Engineer: The target is a DUF4183 domain-containing protein from Peribacillus.
Target sequence: MPKRVVAYEFYAVANGCQRVFVEEDGITDIEKQVIPDPAKVSYMNLFINGVLQPHDNYTVEAGKLTLNTVDAPITGTPIILQTIII
Starting antibody, heavy chain then light chain, each numbered sequentially from its own first residue: VH: EVQLVESGGGLVQPGGSLRLSCAASEFTIDEYDMSWVRQAPGKGLEWVSVIALDGGTKYADSVKGRFTISRDSSKNTLYLQMNSLRAEDTAVYYCARGRLNSGFFYWGQGTLVTVSS VL: DIQMTQPPSPLFASVGDRVTITCRASQSIQNFLAWYQQKPGKAPKLLIYKASTLRSGVPSRFSGSGSETEFTLTISSLQPDDFATYYCQQALSALPTFGQGTKVEIK

Backbone model:
Amino acid sequence: MPKRVVAYEFYAVANGCQRVFVEEDGITDIEKQVIPDPAKVSYMNLFINGVLQPHDNYTVEAGKLTLNTVDAPITGTPIILQTIII
Amino acid sequence: EVQLVESGGGLVQPGGSLRLSCAASEFTIDEYDMSWVRQAPGKGLEWVSVIALDGGTKYADSVKGRFTISRDSSKNTLYLQMNSLRAEDTAVYYCARGRLNSGFFYWGQGTLVTVSS
Amino acid sequence: DIQMTQPPSPLFASVGDRVTITCRASQSIQNFLAWYQQKPGKAPKLLIYKASTLRSGVPSRFSGSGSETEFTLTISSLQPDDFATYYCQQALSALPTFGQGTKVEIK
């Protein structure tokens, strides 16, 4: 049997100094943005300016994404957290 | 309900110092971005400074090096230390809560700072 | 810095009028634009954020539109409570900037 796959995307735009992203930062002109509890999902991918990030570069808690990079992303940079449940 | 109450405004001479306080209630100040926004008499709004939920700070160029934003978790209070005050710093100073990418959802009533000789 | 420009004040209108206030950014701010209402002696009040999202509790006669560099606040039928000054604010960068305000006065 094919397995059911559910995907979520949290989409935000960096302001040039922000390393902590919360659900309020999600783009409101798209569907409601969720940062789920990592214990309740299969895996996650983080894209900064379209570039997939190693897992050591970020941490996720329910409702919160924290970047562990040296510099904050520059203003206007797309931040996409993809979450997959299998 | 969320409440923000500013205090510490007053009359001060040019070159003087003043410390503004903003007491917050119904939320934990460390969990939110907190800003100071000022308005000179008869003029528009000017953002002054932010302390982000992660503790990072930013300042408008007009106050950089003279003003310091801080917070005290144990008192749930935001501060603005203002040094080397100038006549152009005369304004009502508002404490505001809001994410920088959204807007300022909660404002205090403001405290007046007057800088004159 | 991103400069925000609003039309000169005042804008004269009568109760029942459709009122349109414009705001221009010096560079693209995508949809990161907030609108505030302020009455004399009072703190500003957020009406609209992210260009078109109405804050909970704000009357539905208020609406926002636009993106990139050109934005509009519309009051569909002006009420007596709506005579105030309206500010736009860019929320794209970590250095927020406001327009100079547009005062709506009785004609």
All structures and binding effects here come from computer modelling, with a model's own confidence in the interface standing in for affinity; nothing is measured.

Engineer: The starting antibody is the baseline. Kindly let me know what you would expect heavy-chain p.Asp54Tyr, in CDR-H2, to do to the strength of binding, if anything.

Analyst: Probably weaken it, by a plain margin in the prediction. Asp54 rests against the target's Val20. Tyr54 keeps that contact and adds packing and an H-bond to the target's Lys64. Elsewhere, though, heavy-chain Arg99 loses its packing on the target's Val22, and heavy-chain Ser102 loses its H-bond to the target's Glu24. Perhaps the bulky, uncharged ring costs more than its new contacts repay. The baseline keeps Asp54.

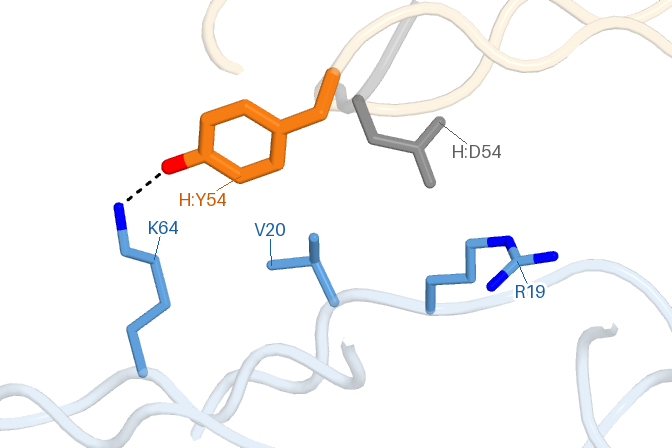
Heavy-chain p.Asp54Tyr, with the old side chain in gray, the new one in orange and the target's Arg19, Val20 and Lys64 in blue. Only one of the repeated predictions is pictured each time, with dashes for its possible hydrogen bonds; the text goes by what most predictions agree on, which may be fewer bonds.

Engineer: Does light-chain p.Thr53Ser, in CDR-L2, impair binding of this binder to the target?

Analyst: No; predicted binding is left about the same. Thr53 makes an H-bond to the target's Thr28, while Ser53 keeps only a marginal contact there. Serine is smaller but still carries a hydroxyl, so the chemistry changes little, and that H-bond seems to count for little in the prediction. The mutation is not carried forward.

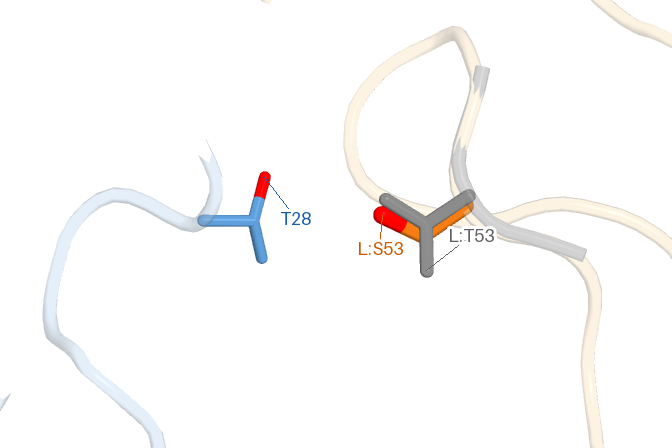
Light-chain p.Thr53Ser beside the target's Thr28.

Engineer: Before I put heavy-chain p.Lys58Arg, in CDR-H2, on the order sheet, tell me: is it predicted to hurt binding to the target?

Analyst: No, it's essentially neutral in the prediction. Lys58 lies against the target's Cys17, and Arg58 does the same. Both side chains are long and positively charged, which probably explains why the swap makes so little difference. The baseline stays with Lys58.

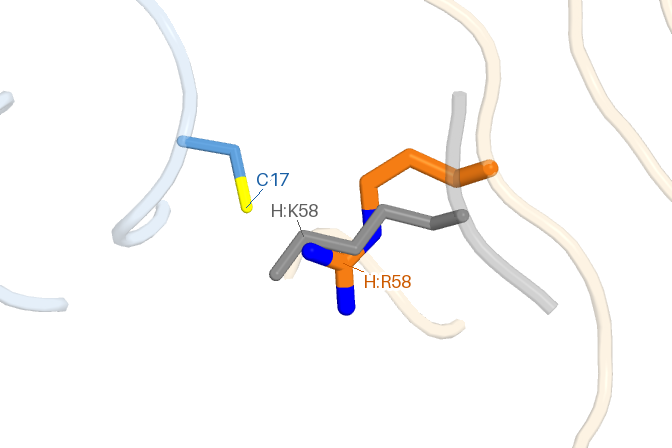
Heavy-chain p.Lys58Arg beside the target's Cys17.

Engineer: Kindly let me know what you would expect light-chain p.Leu92Gln, in CDR-L3, to do to the strength of binding, if anything.

Analyst: Probably weaken it, and the predicted drop is large. Leu92 packs against the target's Thr75. With glutamine there, the model cannot place the side chain reliably, so no new contact can be read from it. The likely reason is polarity: a nonpolar side chain that fills this spot gives way to a polar one. Leu92 stays in the baseline.

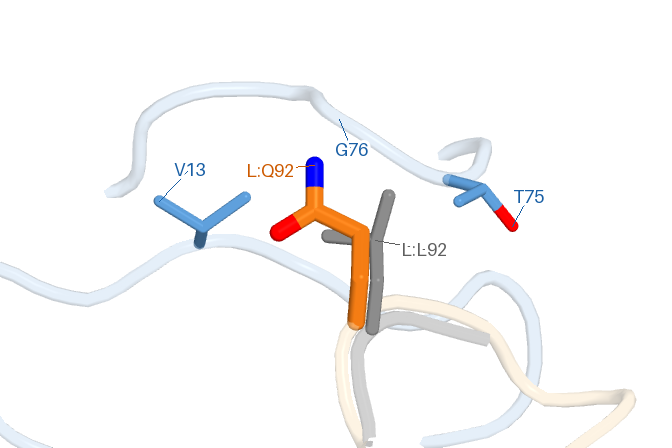
Light-chain p.Leu92Gln near the target's Val13, Thr75 and Gly76.

Engineer: Does light-chain p.Pro96Ala, at the far end of CDR-L3, impair binding of this binder to the target?

Analyst: No, predicted binding plainly improves, and this candidate becomes the baseline. Neither Pro96 nor Ala96 touches the target, so any effect is indirect. Heavy-chain Leu100 now packs on the target's Asn15, Phe21 and Asp25. In exchange, heavy-chain Arg99 loses its H-bond to the backbone of the target's Val20, its packing on Val22 and its salt bridge with Asp25. With contacts both gained and lost, the model doesn't make clear why the balance is favorable.

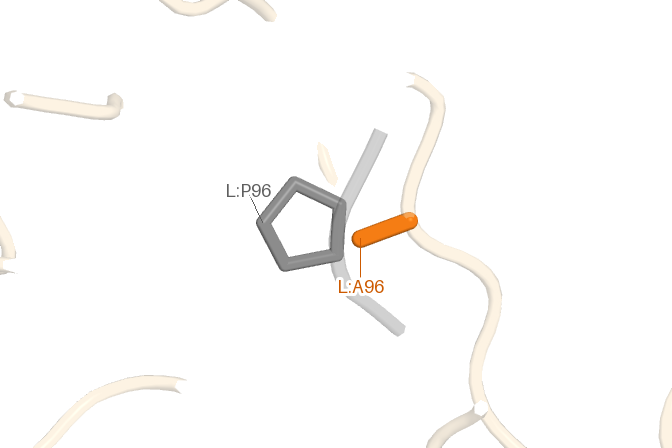
Light-chain p.Pro96Ala, with no target residue close enough to be drawn.

Engineer: Before I put heavy-chain p.Thr57Ile, in CDR-H2, on the order sheet, tell me: is it predicted to hurt binding to the target?

Analyst: Yes, predicted binding suffers, by a plain margin. Thr57 has no lasting contact with the target, and Ile57 only grazes the target's Cys17. Other residues shift: Arg99 regains its salt bridge with the target's Asp25, and light-chain Lys50 gains an H-bond to the backbone of Glu24. Against that, Leu100 loses its packing on the target's Phe21 and Asp25, and heavy-chain Asn101 loses an H-bond to the backbone of Val13. Those losses may outweigh the gains. The baseline keeps Thr57.

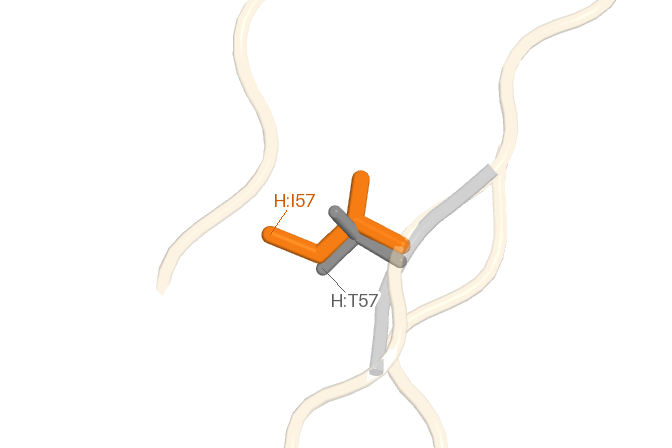
Heavy-chain p.Thr57Ile, with no target residue close enough to be drawn.

Engineer: Kindly let me know what you would expect light-chain p.Ala94Gln, in CDR-L3, to do to the strength of binding, if anything.

Analyst: Probably weaken it, with a large predicted loss. Yet the contacts look intact: residue 94 keeps its backbone-to-backbone H-bond with the target's Asn15 and its packing there, and glutamine adds contact with Cys17. The listed contacts therefore don't explain the drop. One possibility is that the spot is too tight for a longer side chain. Ala94 remains.

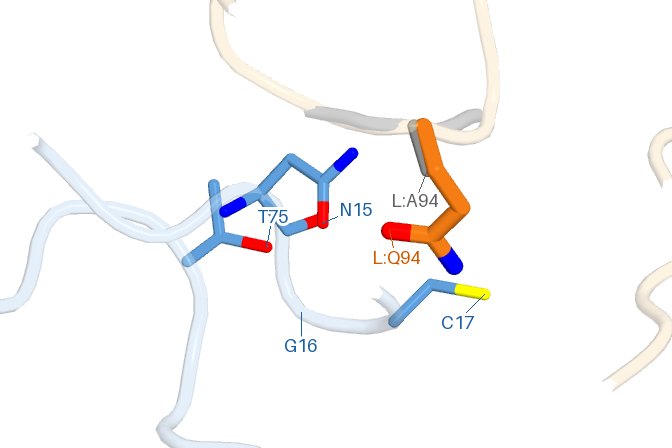
Light-chain p.Ala94Gln near the target's Asn15, Gly16, Cys17 and Thr75.

Engineer: Does light-chain p.Lys50Arg, in CDR-L2, impair binding of this binder to the target?

Analyst: No; predicted binding is left about the same. In the current baseline, Lys50 makes only slight contact with the target's Gly26 and Ile27. Arg50 forms an H-bond to the backbone of Gly26 and packs on Ile27, and heavy-chain Arg99 gains an H-bond to the backbone of Glu24. The positive charge is unchanged, which may be why these extra contacts bring no predicted benefit. Lys50 is retained.

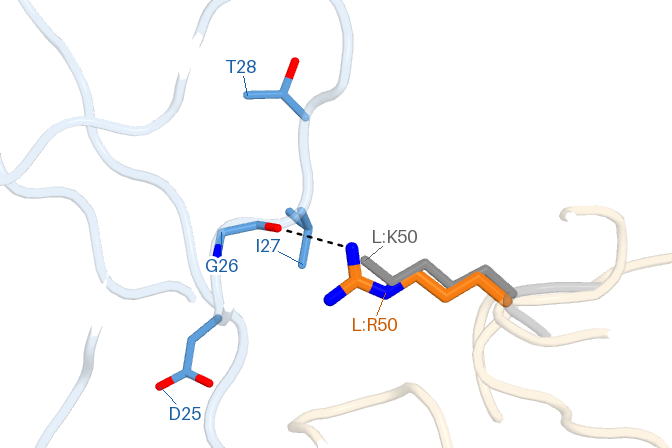
Light-chain p.Lys50Arg near the target's Asp25, Gly26, Ile27 and Thr28.

Engineer: Before I put heavy-chain p.Asp33Asn, in CDR-H1, on the order sheet, tell me: is it predicted to hurt binding to the target?

Analyst: No, it is actually predicted to help, by a plain margin, and the baseline now carries Asn33 along with Ala96. Asp33 has only faint contact with the target's Asn15 and Gln18. Asn33 makes an H-bond to Gln18, and heavy-chain Ala52 packs on the same residue. A neutral amide probably suits this polar, uncharged glutamine better than a negative charge does.

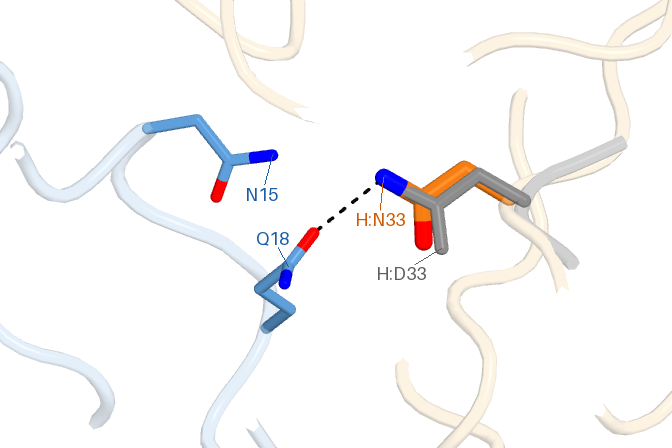
Heavy-chain p.Asp33Asn beside the target's Asn15 and Gln18.

Engineer: Kindly let me know what you would expect light-chain p.Phe32Leu, in CDR-L1, to do to the strength of binding, if anything.

Analyst: Probably nothing, since the prediction comes out about the same. That is notable, because contacts do go: Phe32 packs on the target's Val13, Leu32 has no lasting contact, and heavy-chain Asn101 loses its H-bond to the backbone of Val13. Leucine is still nonpolar, which may soften the change. Phe32 stays in the baseline.

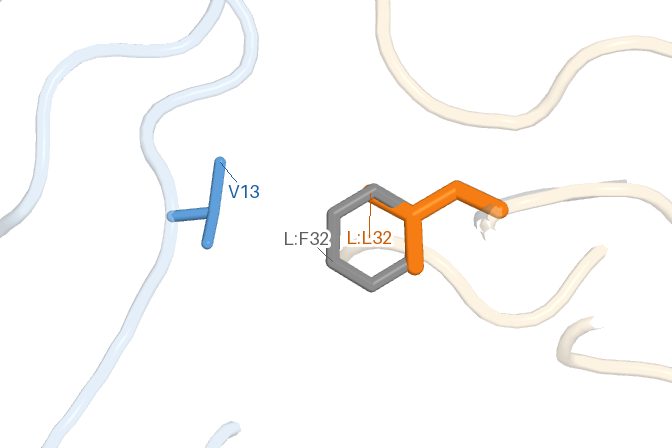
Light-chain p.Phe32Leu beside the target's Val13.

Engineer: Does a candidate combining heavy-chain p.Asn101Trp in CDR-H3, light-chain p.Gln30Trp in CDR-L1 and light-chain p.Ala94His in CDR-L3 impair binding of this binder to the target?

Analyst: Yes, predicted binding is badly impaired. Before the change, Asn101 makes an H-bond to the backbone of the target's Val13, Gln30 lightly touches Val13 and Gly76, and Ala94 holds Asn15 through its backbone. None of the three new side chains can be placed reliably. Three larger aromatic side chains may simply crowd the interface, but the candidate cannot show which mutation does the damage. None is kept.

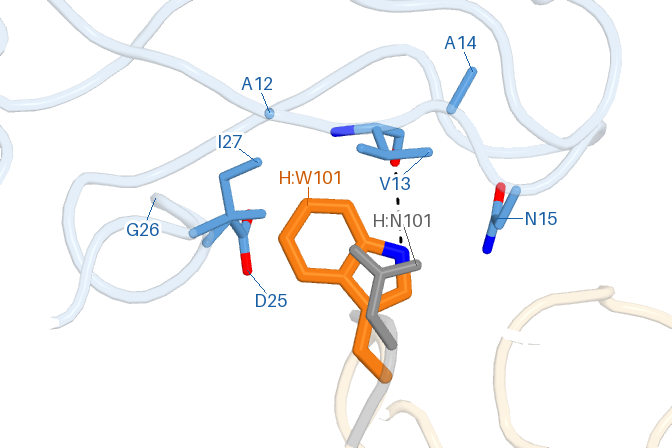
Heavy-chain p.Asn101Trp near the target's Ala12, Val13, Ala14, Asn15, Asp25, Gly26 and Ile27.

Engineer: Before I put heavy-chain p.Asn33Tyr in CDR-H1, heavy-chain p.Asn101Ile in CDR-H3 and light-chain p.Leu92Gln in CDR-L3 on the order sheet as one candidate, tell me: is it predicted to hurt binding to the target?

Analyst: Yes, predicted binding suffers heavily. The baseline has Asn33 bonded to the target's Gln18, Asn101 bonded to the backbone of Val13 and Leu92 packed on Thr75, and the model places none of the replacements with confidence. Leu92Gln alone already brought a large predicted loss in the starting antibody, so it may contribute here, but the shares of the three can't be separated. The baseline is unchanged.

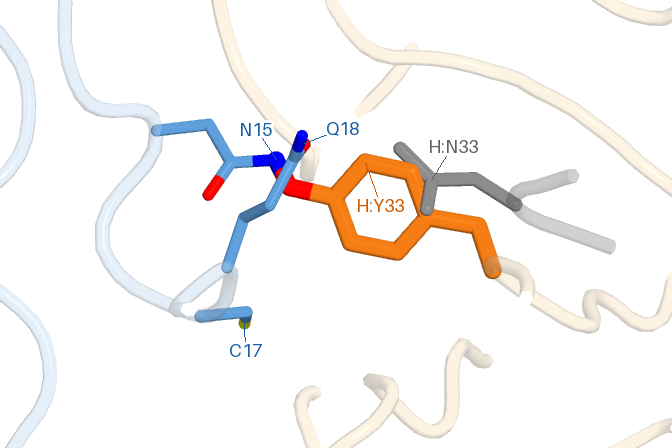
Heavy-chain p.Asn33Tyr near the target's Asn15, Cys17 and Gln18.

Engineer: Kindly let me know what you would expect light-chain p.Ser93Arg, in CDR-L3, to do to the strength of binding, if anything.

Analyst: Probably weaken it, and by a lot in the prediction. Ser93 only lightly meets the target's Asn15 and Thr75. Arg93 packs on Thr75, but heavy-chain Ala52 loses its contact with Gln18. A long, charged side chain probably fits poorly where a small one sat. Ser93 stays.

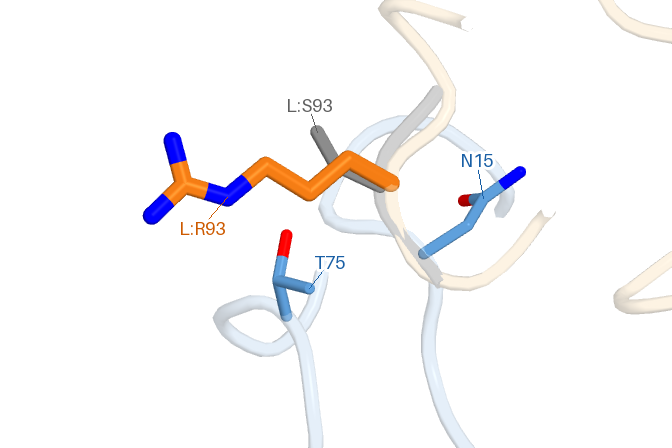
Light-chain p.Ser93Arg beside the target's Asn15 and Thr75.

Engineer: Does light-chain p.Ala94Leu, in CDR-L3, impair binding of this binder to the target?

Analyst: Yes, predicted binding is strongly impaired. As with glutamine, the backbone H-bond to the target's Asn15 survives and contact with Cys17 is added. This time there are losses elsewhere: Ala52 leaves Gln18, and heavy-chain Asp54 loses a salt bridge with the target's Arg19. Since polar glutamine and nonpolar leucine both fare badly, size looks a likelier problem than polarity. Ala94 is kept.

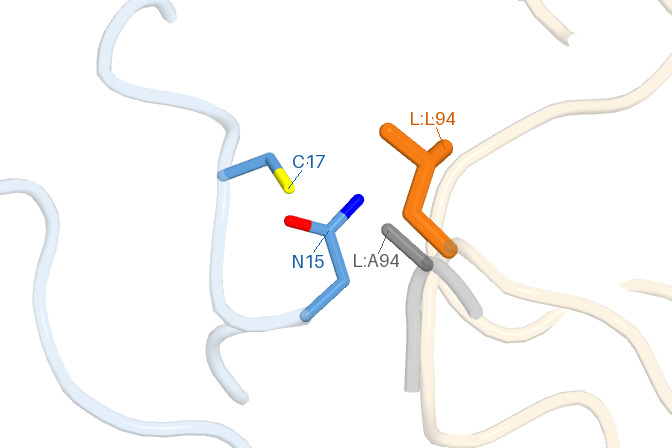
Light-chain p.Ala94Leu beside the target's Asn15 and Cys17.

Engineer: Before I put heavy-chain p.Thr28Asp in CDR-H1, heavy-chain p.Thr57Ile in CDR-H2 and heavy-chain p.Gly98Ser in CDR-H3 on the order sheet as one candidate, tell me: is it predicted to hurt binding to the target?

Analyst: No, it is predicted to help, by a plain margin, and all three mutations enter the baseline. Residues 28 and 98 have no lasting target contact before or after, and residue 57 only brushes Cys17 either way. The gains lie elsewhere: Asp54 packs on the target's Gln18, and light-chain Ala94 on Cys17. Thr57Ile alone looked worse in an earlier baseline, so its effect may depend on its surroundings. No single mutation can be credited.

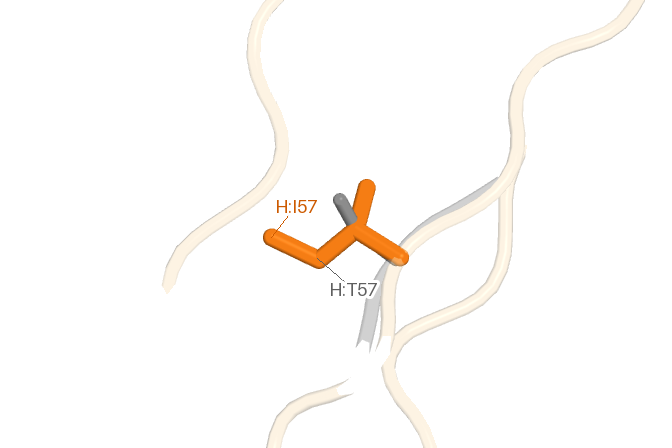
Heavy-chain p.Thr57Ile, with no target residue close enough to be drawn.

Engineer: Kindly let me know what you would expect heavy-chain p.Asn33Gly in CDR-H1, together with light-chain p.Leu92Tyr and p.Ser93Lys in CDR-L3, to do to the strength of binding, if anything.

Analyst: Probably weaken it, with a large predicted loss. Gly33 has no side chain to replace Asn33's H-bond to the target's Gln18, and both Ala52 and Asp54 lose their packing on that residue. Tyr92 still packs on Thr75 and adds Gly76, Lys93 packs on Thr75, and Lys50 gains an H-bond to the backbone of Gly26. The losses around Gln18 may matter most, though the three mutations can't be separated. The baseline stands.

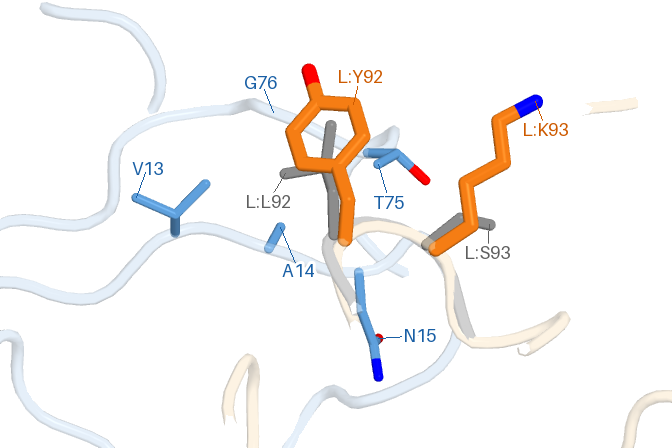
Light-chain p.Leu92Tyr and p.Ser93Lys near the target's Val13, Ala14, Asn15, Thr75 and Gly76.

Engineer: Which design is the overall best, and what does this target want from a binder?

Analyst: The best is the baseline with light-chain p.Pro96Ala and heavy-chain p.Asp33Asn, p.Thr28Asp, p.Thr57Ile and p.Gly98Ser. It is predicted to bind far better than the starting antibody.
Final sequence, heavy chain then light chain: VH: EVQLVESGGGLVQPGGSLRLSCAASEFDIDEYNMSWVRQAPGKGLEWVSVIALDGGIKYADSVKGRFTISRDSSKNTLYLQMNSLRAEDTAVYYCARSRLNSGFFYWGQGTLVTVSS VL: DIQMTQPPSPLFASVGDRVTITCRASQSIQNFLAWYQQKPGKAPKLLIYKASTLRSGVPSRFSGSGSETEFTLTISSLQPDDFATYYCQQALSALATFGQGTKVEIK

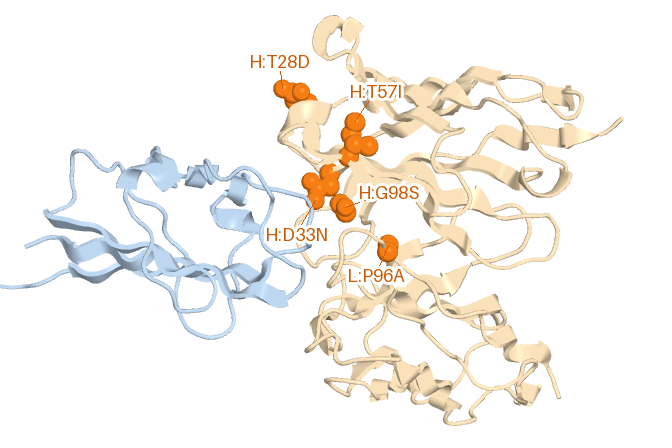
The whole final complex, with the target in pale blue, the binder in pale orange and the side chains that differ from the start as orange spheres.

Analyst: On the heavy chain, the predictions favor a neutral, polar Asn33 to bond the target's Gln18, with small Ala52 beside it. They favor acidic Asp54 over tyrosine, and a long, positive side chain at 58, lysine or arginine, against Cys17. Leu53 on Gln18 and Val20, Arg99 on Glu24, and Leu100 among Asn15, Gln18, Phe21 and Asp25 also carry the modelled interface, but no candidate changes them. Asn101 bonds the backbone of Val13; its replacements fail only in combinations, so its own weight is uncertain.

On the light chain, the predictions favor nonpolar Leu92 against Thr75, and they argue against glutamine there; tyrosine is seen only in a combination. Keep 94 small, since glutamine and leucine both cost a lot, and avoid arginine at 93. Alanine at 96 is favored without touching the target. Positions 32, 50 and 53 tolerate the similar side chains tried. Above all, a new contact is no guarantee of a better prediction: several candidates gain contacts and still rank lower.